# Nanobody substitutions against a YCII-related domain-containing protein

The target is a YCII-related domain-containing protein from Micrococcales.

Target sequence: MIVVECAFTDHPSRLELRPRHRELLAELKEEGVLVDAGPFPDGTGSICVFSADQERVDEALAADPYFSCEGVRVVAVRQVDALFGT

Starting nanobody, numbered sequentially: EVQLVESGGGLVQPGGSLRLSCAASGRTRSIFAMAWFRQAPGQEREFVAGIAVGNGRLLYADSVRGRFTNSRDNSKNTLYLQMNSLRAEDTAVYYCAALTGPSFDGGTSPEEYSYWGQGTLVTVSS

Predicted structure:
């Protein structure tokens, strides 16, 4: 299991890219690559939880311009050994 | 694996131009960013220019801004560096680098990059 954390800036690129980003996340969810994702309640960042290997996660992050735009900064990528089979 | 092959280095007079190329092969769909670094003798590797593959966003070191142009041909997975108005201080080995995970430091730190070419020498001398 791989957990990706993002921090948000006030740059408008984030909101411009968010509709396409959410479509791409939904596709990853249907594929079984993404477990879940969402912004923090205070609006300062987000988390994505993947059930895939590092190579597949790298492809997902590279394919989505949201993760490289000026309004979004990836602050952590962590591997987690799932207790319940993810 | 990502493999990077640079070409286009050489000897040029001050004020001259060169164009460097870097062809990427292998696991290219995982490439998040590509960049040029350079290293003069006795110096650390220095960021020159970078590109985020997903959105084409460009970043330049202050020392090359306005003189160098970074670009990428997505269909060929090839990164280019057009170097104009070359100066003696631009003399270095130029390295192409690729990052296969997100950047934490804006992509200007060589420690973030997973894959490196062997380098191409640029000499600016009269």
């Amino acid at each position: 299991m791989i957990v990706v954390e993002c921090a948000f800036t006030d740059h408008p690129s984030r909101l411009e890219l968010r509709p396409r980003h959410r479509e791409l996340l939904a596709e990853l969810k249907e594929e079984g690559v993404l477990v879940d994702a969402g912004p923090f309640p205070d609006g300062t960042g987000s988390i994505c939880v993947f059930s895939a290997d590092q190579e597949r996660v790298d492809e997902a992050l590279a394919a989505d311009p949201y993760f490289s735009c000026e309004g979004v900064r990836v602050v952590a990528v962590r591997q987690v050994d799932a207790l319940f089979g993810t | 694996e990502v493999q990077l092959v640079e070409s286009g280095g050489g000897l040029v007079q001050p004020g001259g131009s060169l164009r460097l190329s870097c062809a990427a092969s292998g696991r290219t769909r995982s490439i998040f960013a590509m960049a040029w670094f350079r290293q003069a003798p006795g110096q650390e590797r220095e960021f020159v220019a970078g590109i985020a593959v997903g959105n084409g966003r460009l970043l330049y070191a202050d020392s090359v801004r306005g003189r160098f142009t970074n670009s990428r041909d997505n269909s060929k997975n090839t990164l280019y560096l057009q170097m104009n108005s070359l100066r003696a201080e631009d003399t270095a080995v130029y390295y192409c680098a690729a990052l296969t995970g997100p950047s934490f430091d804006g992509g200007t730190s060589p420690e973030e990059y997973s894959y490196w070419g062997q380098g191409t020498l640029v000499t600016v001398s009269s």

Structures and binding changes alike are computed predictions, not laboratory measurements.

## T100N and G101L

What happens when neighboring CDR3 residues change through T100N and G101L?

Result: The pair is predicted to impair binding severely. Both original residues graze target D58, whereas the variant cannot be placed reliably. Leucine may crowd the space beside that aspartate, but neither substitution is tested alone.

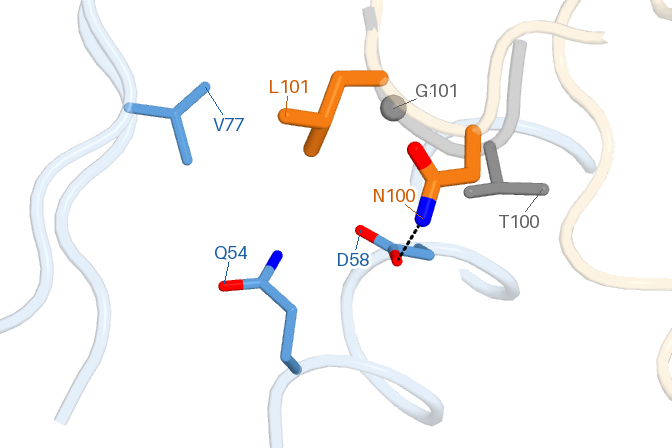
T100N and G101L near target Q54, D58 and V77, with old side chains gray, new ones orange and target residues blue. Each close-up shows one of several predicted models, with close polar atoms joined by dashes; the text goes by what most predictions agree on, which may be fewer bonds.

## I31V

Does shortening a CDR1 side chain with I31V matter?

Result: The substitution is predicted to be tolerated, with no clear gain, so the parent stays. Both residues only brush target A62, and valine keeps isoleucine's branched, nonpolar character.

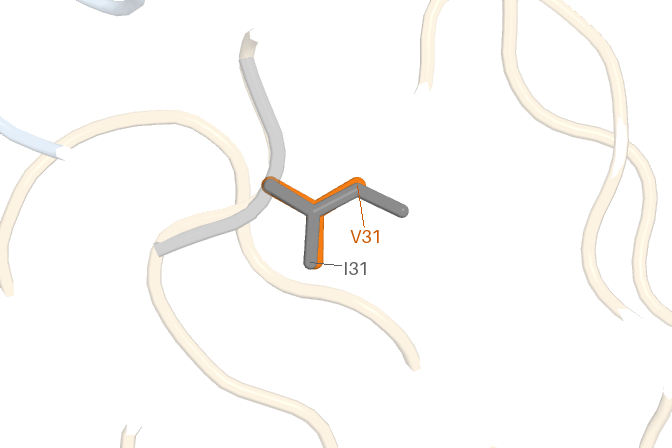
I31V, with no target residue close enough to draw.

## G54F

How does CDR2 respond to an aromatic ring from G54F?

Result: The modelled interface deteriorates sharply. Glycine lightly contacts target A62, P65 and S68, and the variant has no dependable position. The ring may not fit so near the helix, or the loop may need glycine's flexibility.

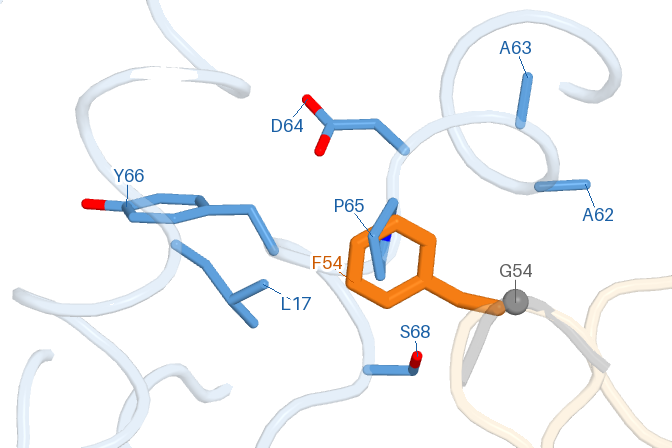
G54F laid onto the parent's pose, near target A62, P65 and S68.

## F32W and T100R

What about larger residues, with F32W in CDR1 and T100R in CDR3?

Result: Together they are computed to be highly unfavorable. Binder F32 rests against target L61, F67 and S68, while T100 skims target D58. Arginine could in principle pair with that aspartate, but no convincing complex emerges. Either replacement may be too bulky.

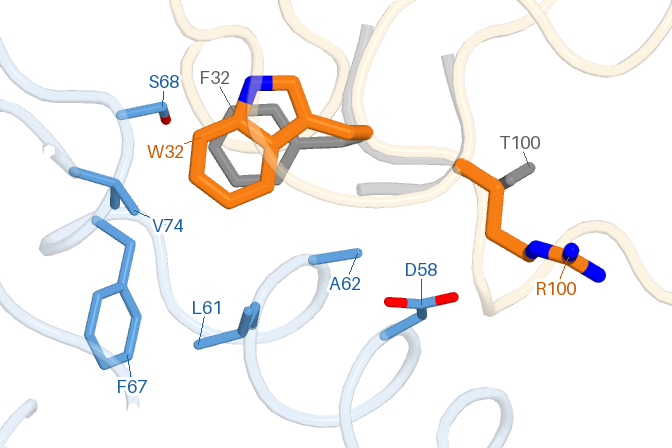
F32W and T100R near target D58, L61, F67 and S68.

## S30A and F32I

And smaller residues in CDR1, with S30A and F32I?

Result: This combination is predicted to be very damaging, and the new contacts are uncertain. Binder S30 only grazes target E55, D58, E59 and A62. Losing F32's ring against target L61 and F67 is a plausible cause, though the serine may also matter.

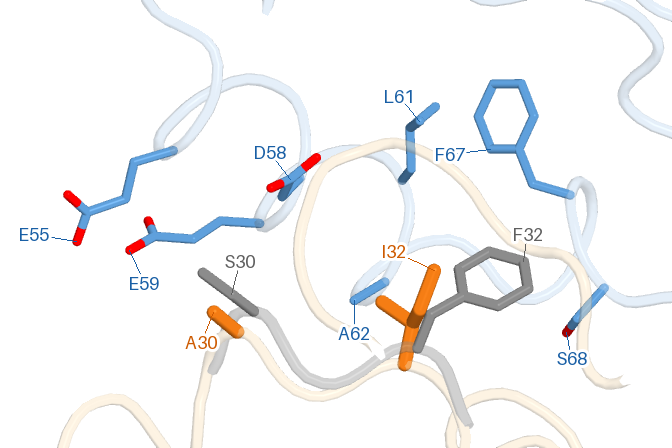
S30A and F32I overlaid on the parent's pose, near target E55, E59, L61 and F67.

## R27M

What follows when R27M makes a long CDR1 side chain neutral?

Result: Predicted binding is greatly impaired. Arginine lies against target E55, while the methionine variant finds no reliable placement. Positive charge probably suits this acidic stretch of helix.

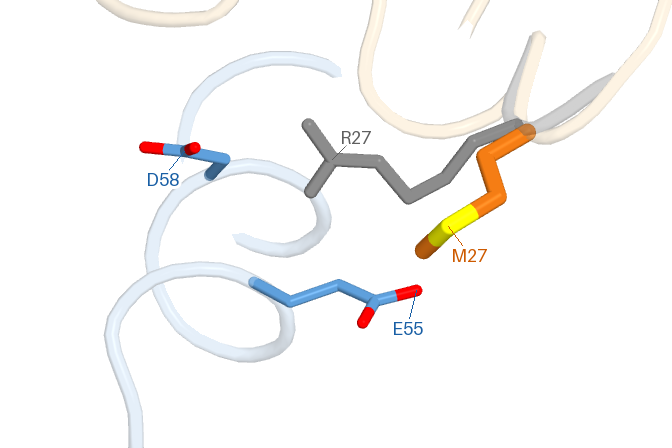
R27M superimposed on the parent's pose, beside target E55 and D58.

## R27I and F32T

How do the branched CDR1 replacements R27I and F32T fare?

Result: They are computed to be strongly unfavorable, leaving the binding geometry unresolved. The variant gives up both the charge beside target E55 and the ring against target L61, F67 and S68, so their effects cannot be separated.

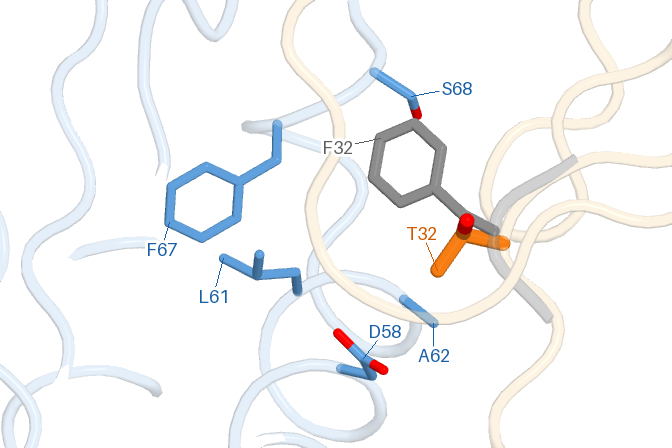
F32T laid onto the parent's pose, near target L61, F67 and S68.

## F32T and S103N

What if F32T comes with S103N in CDR3 instead?

Result: The modelled interface deteriorates severely, and no new contacts can be trusted. Binder S103 scarcely reaches target V74. Small, polar threonine seems a poor match for the target's L61 and F67, although S103N may contribute.

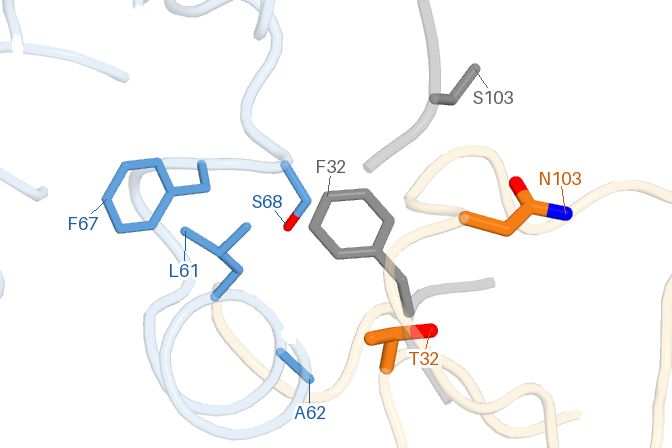
F32T and S103N, with target L61, A62, F67 and S68.

## R27N

What does a polar amide do in CDR1, through R27N?

Result: It is predicted to be highly damaging. Arginine's contact with target E55 gives way to an uncertain complex. With methionine and asparagine both faring badly, the position seems to need charge, perhaps combined with reach.

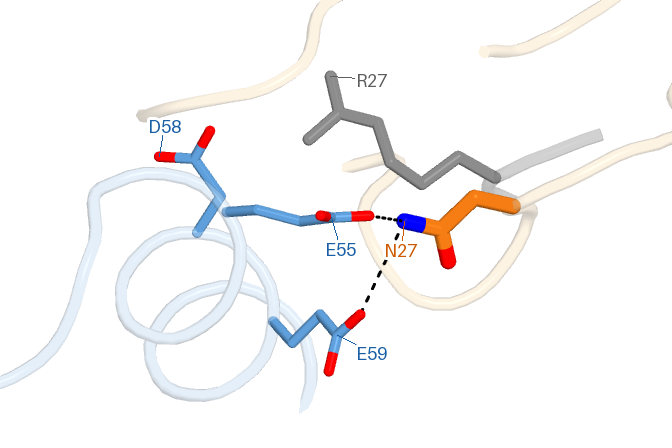
R27N beside target E55, D58 and E59.

## R29H

How does histidine compare with arginine when CDR1 carries R29H?

Result: The substitution is predicted to impair binding greatly. Arginine forms a salt bridge with target E59, and the variant has no well-defined placement. Shorter and mostly neutral, histidine probably cannot supply the same attraction.

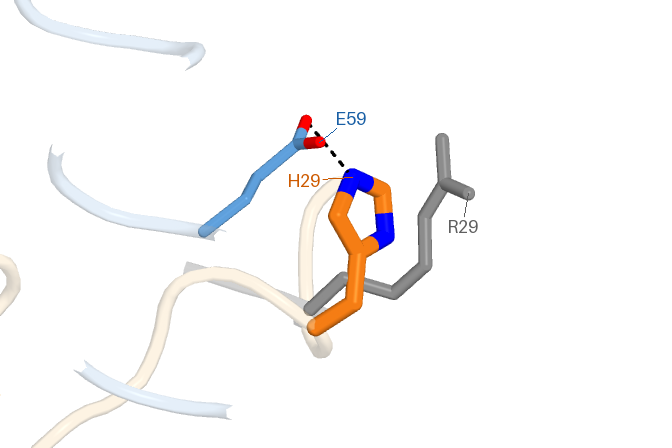
R29H beside target E59.

## A52L

What comes of enlarging a CDR2 side chain with A52L?

Result: The modelled interface improves, and this variant becomes the parent. Alanine hardly reaches target S68, whereas leucine sits against it. The longer nonpolar side chain appears to fill spare room beside the helix.

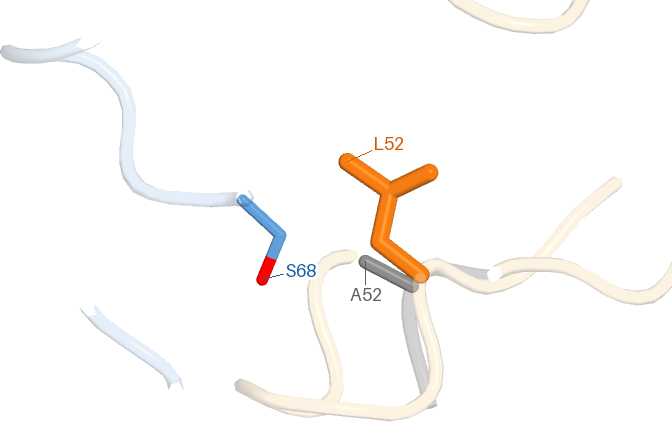
A52L beside target S68.

## R57N

On this parent, what is the effect of R57N in CDR2?

Result: It is computed to be unfavorable. Arginine lies against target E70 in a salt bridge, but asparagine only brushes S68 and E70. Binder N55 also loses its packing against target P65, suggesting that the effect spreads along the loop.

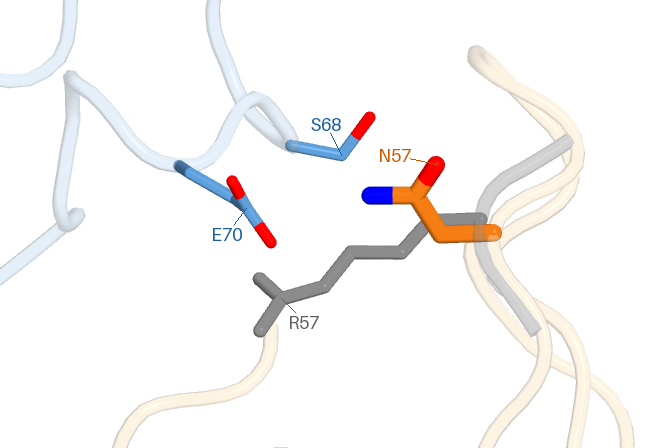
R57N near target S68 and E70.

## F104Y

Does adding a hydroxyl to CDR3 with F104Y change anything?

Result: Predicted binding is essentially unchanged, and the parent stays. Phenylalanine covers the target strand from V74 to V77, while tyrosine covers only V74 and V75. This residue's contacts with A76 and V77 therefore look dispensable.

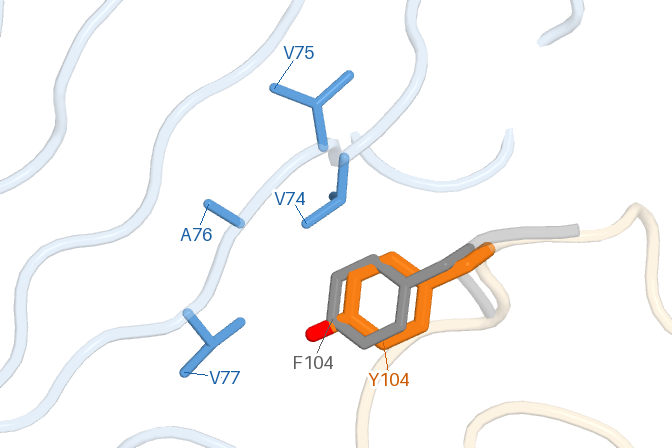
F104Y along target V74, V75, A76 and V77.

## N55S and F104L

What happens with N55S in CDR2 and F104L in CDR3?

Result: The pair is predicted to be advantageous and is carried forward. Binder N55 rests against target P65 and S68 and hydrogen-bonds to the S68 backbone. Serine keeps these contacts, reaches target C69, and adds hydrogen bonding to S68 through its own backbone and hydroxyl. Leucine retains the nonpolar contacts with target V74 and V75 but gives up A76 and V77. This variant alone cannot divide the credit.

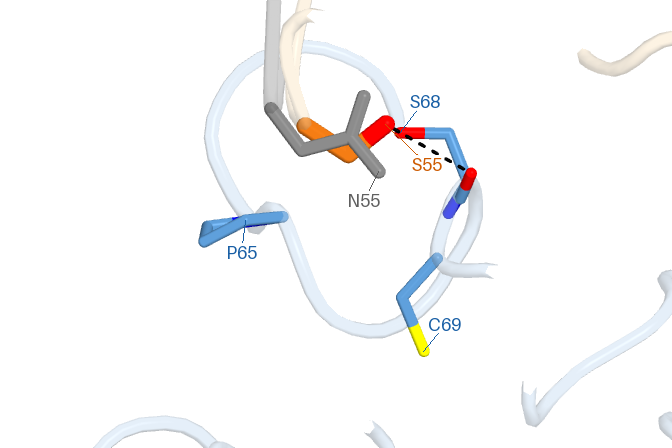
N55S near target P65, S68 and C69.

## I31A

What does trimming CDR1 with I31A do?

Result: The modelled interface deteriorates greatly. Alanine grazes target A62 just as isoleucine does, so the local contacts do not explain it. Binder S55 loses contact with target C69, hinting that isoleucine, or the tolerated valine, supports the arrangement of the loops.

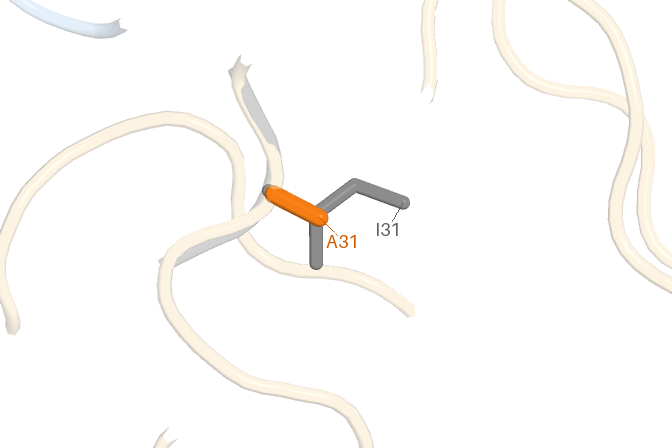
I31A, with no target residue near enough to show.

## R57G and G101A

Suppose CDR2 gains a glycine through R57G while CDR3 loses one through G101A?

Result: The combination is predicted to be severely damaging, with no reliable complex. In the parent, R57 meets target E70 and G101 skims target D58. Losing arginine fits the R57N outcome, but the added methyl could also interfere.

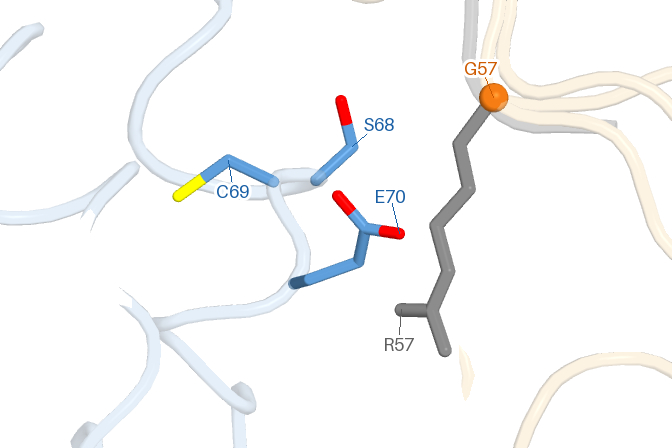
R57G overlaid on the parent's pose, near target S68, C69 and E70.

## S55N

What if S55N restores the CDR2 asparagine while binder L104 remains?

Result: The reversal is predicted to impair binding, so serine stays. Asparagine still contacts target P65, S68 and C69, and its backbone still hydrogen-bonds to S68, but the side-chain hydrogen bonding disappears. This isolates a benefit of serine, probably from its well-placed hydroxyl.

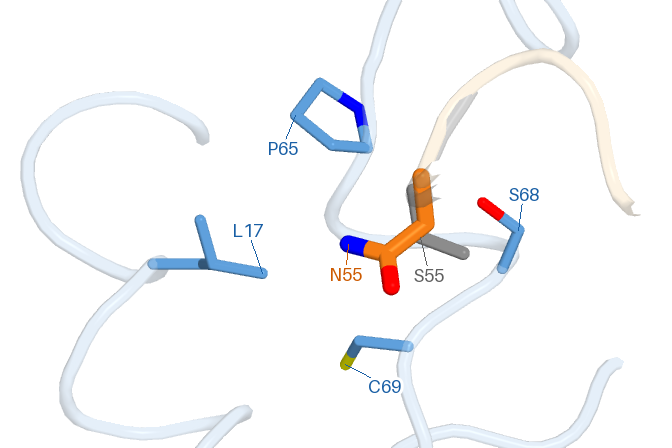
S55N near target L17, P65, S68 and C69.

## The design with A52L, N55S and F104L

The best design carries these three substitutions and is predicted to bind far better than the start, with a confidently modelled interface.

Final sequence: EVQLVESGGGLVQPGGSLRLSCAASGRTRSIFAMAWFRQAPGQEREFVAGILVGSGRLLYADSVRGRFTNSRDNSKNTLYLQMNSLRAEDTAVYYCAALTGPSLDGGTSPEEYSYWGQGTLVTVSS

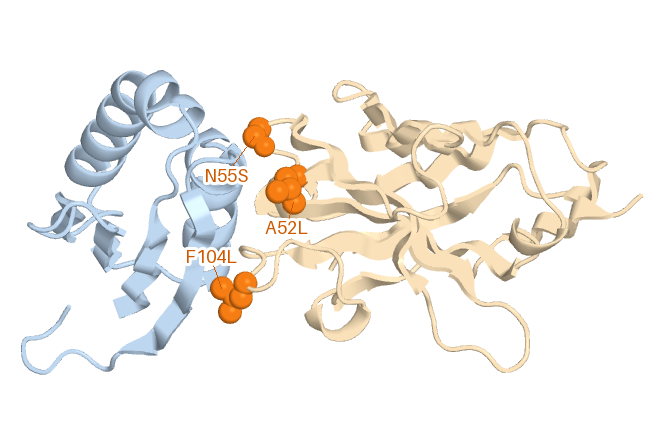
The final complex, with the target pale blue, the binder pale orange and the substituted side chains as orange spheres.

## What does this target want from a binder?

The predictions favor arginines at binder positions 27, 29 and 57, facing target E55, E59 and E70 respectively. All are in contact in the final model, where R27 forms a salt bridge. Around target S68, they favor a space-filling leucine at binder position 52 and a small, hydrogen-bonding serine at 55.

Nonpolar contacts carry the rest. Binder F32 meets target L61, F67 and S68, and binder P102, never varied, meets target L61, V74 and V77. Binder position 104 appears to accept leucine or an aromatic ring against target V74 and V75.

The predictions argue against neutralizing those arginines, putting bulk at binder G54, or cutting I31 down to alanine. Keeping binder F32, T100 and G101 also looks prudent, although that evidence comes only from paired substitutions.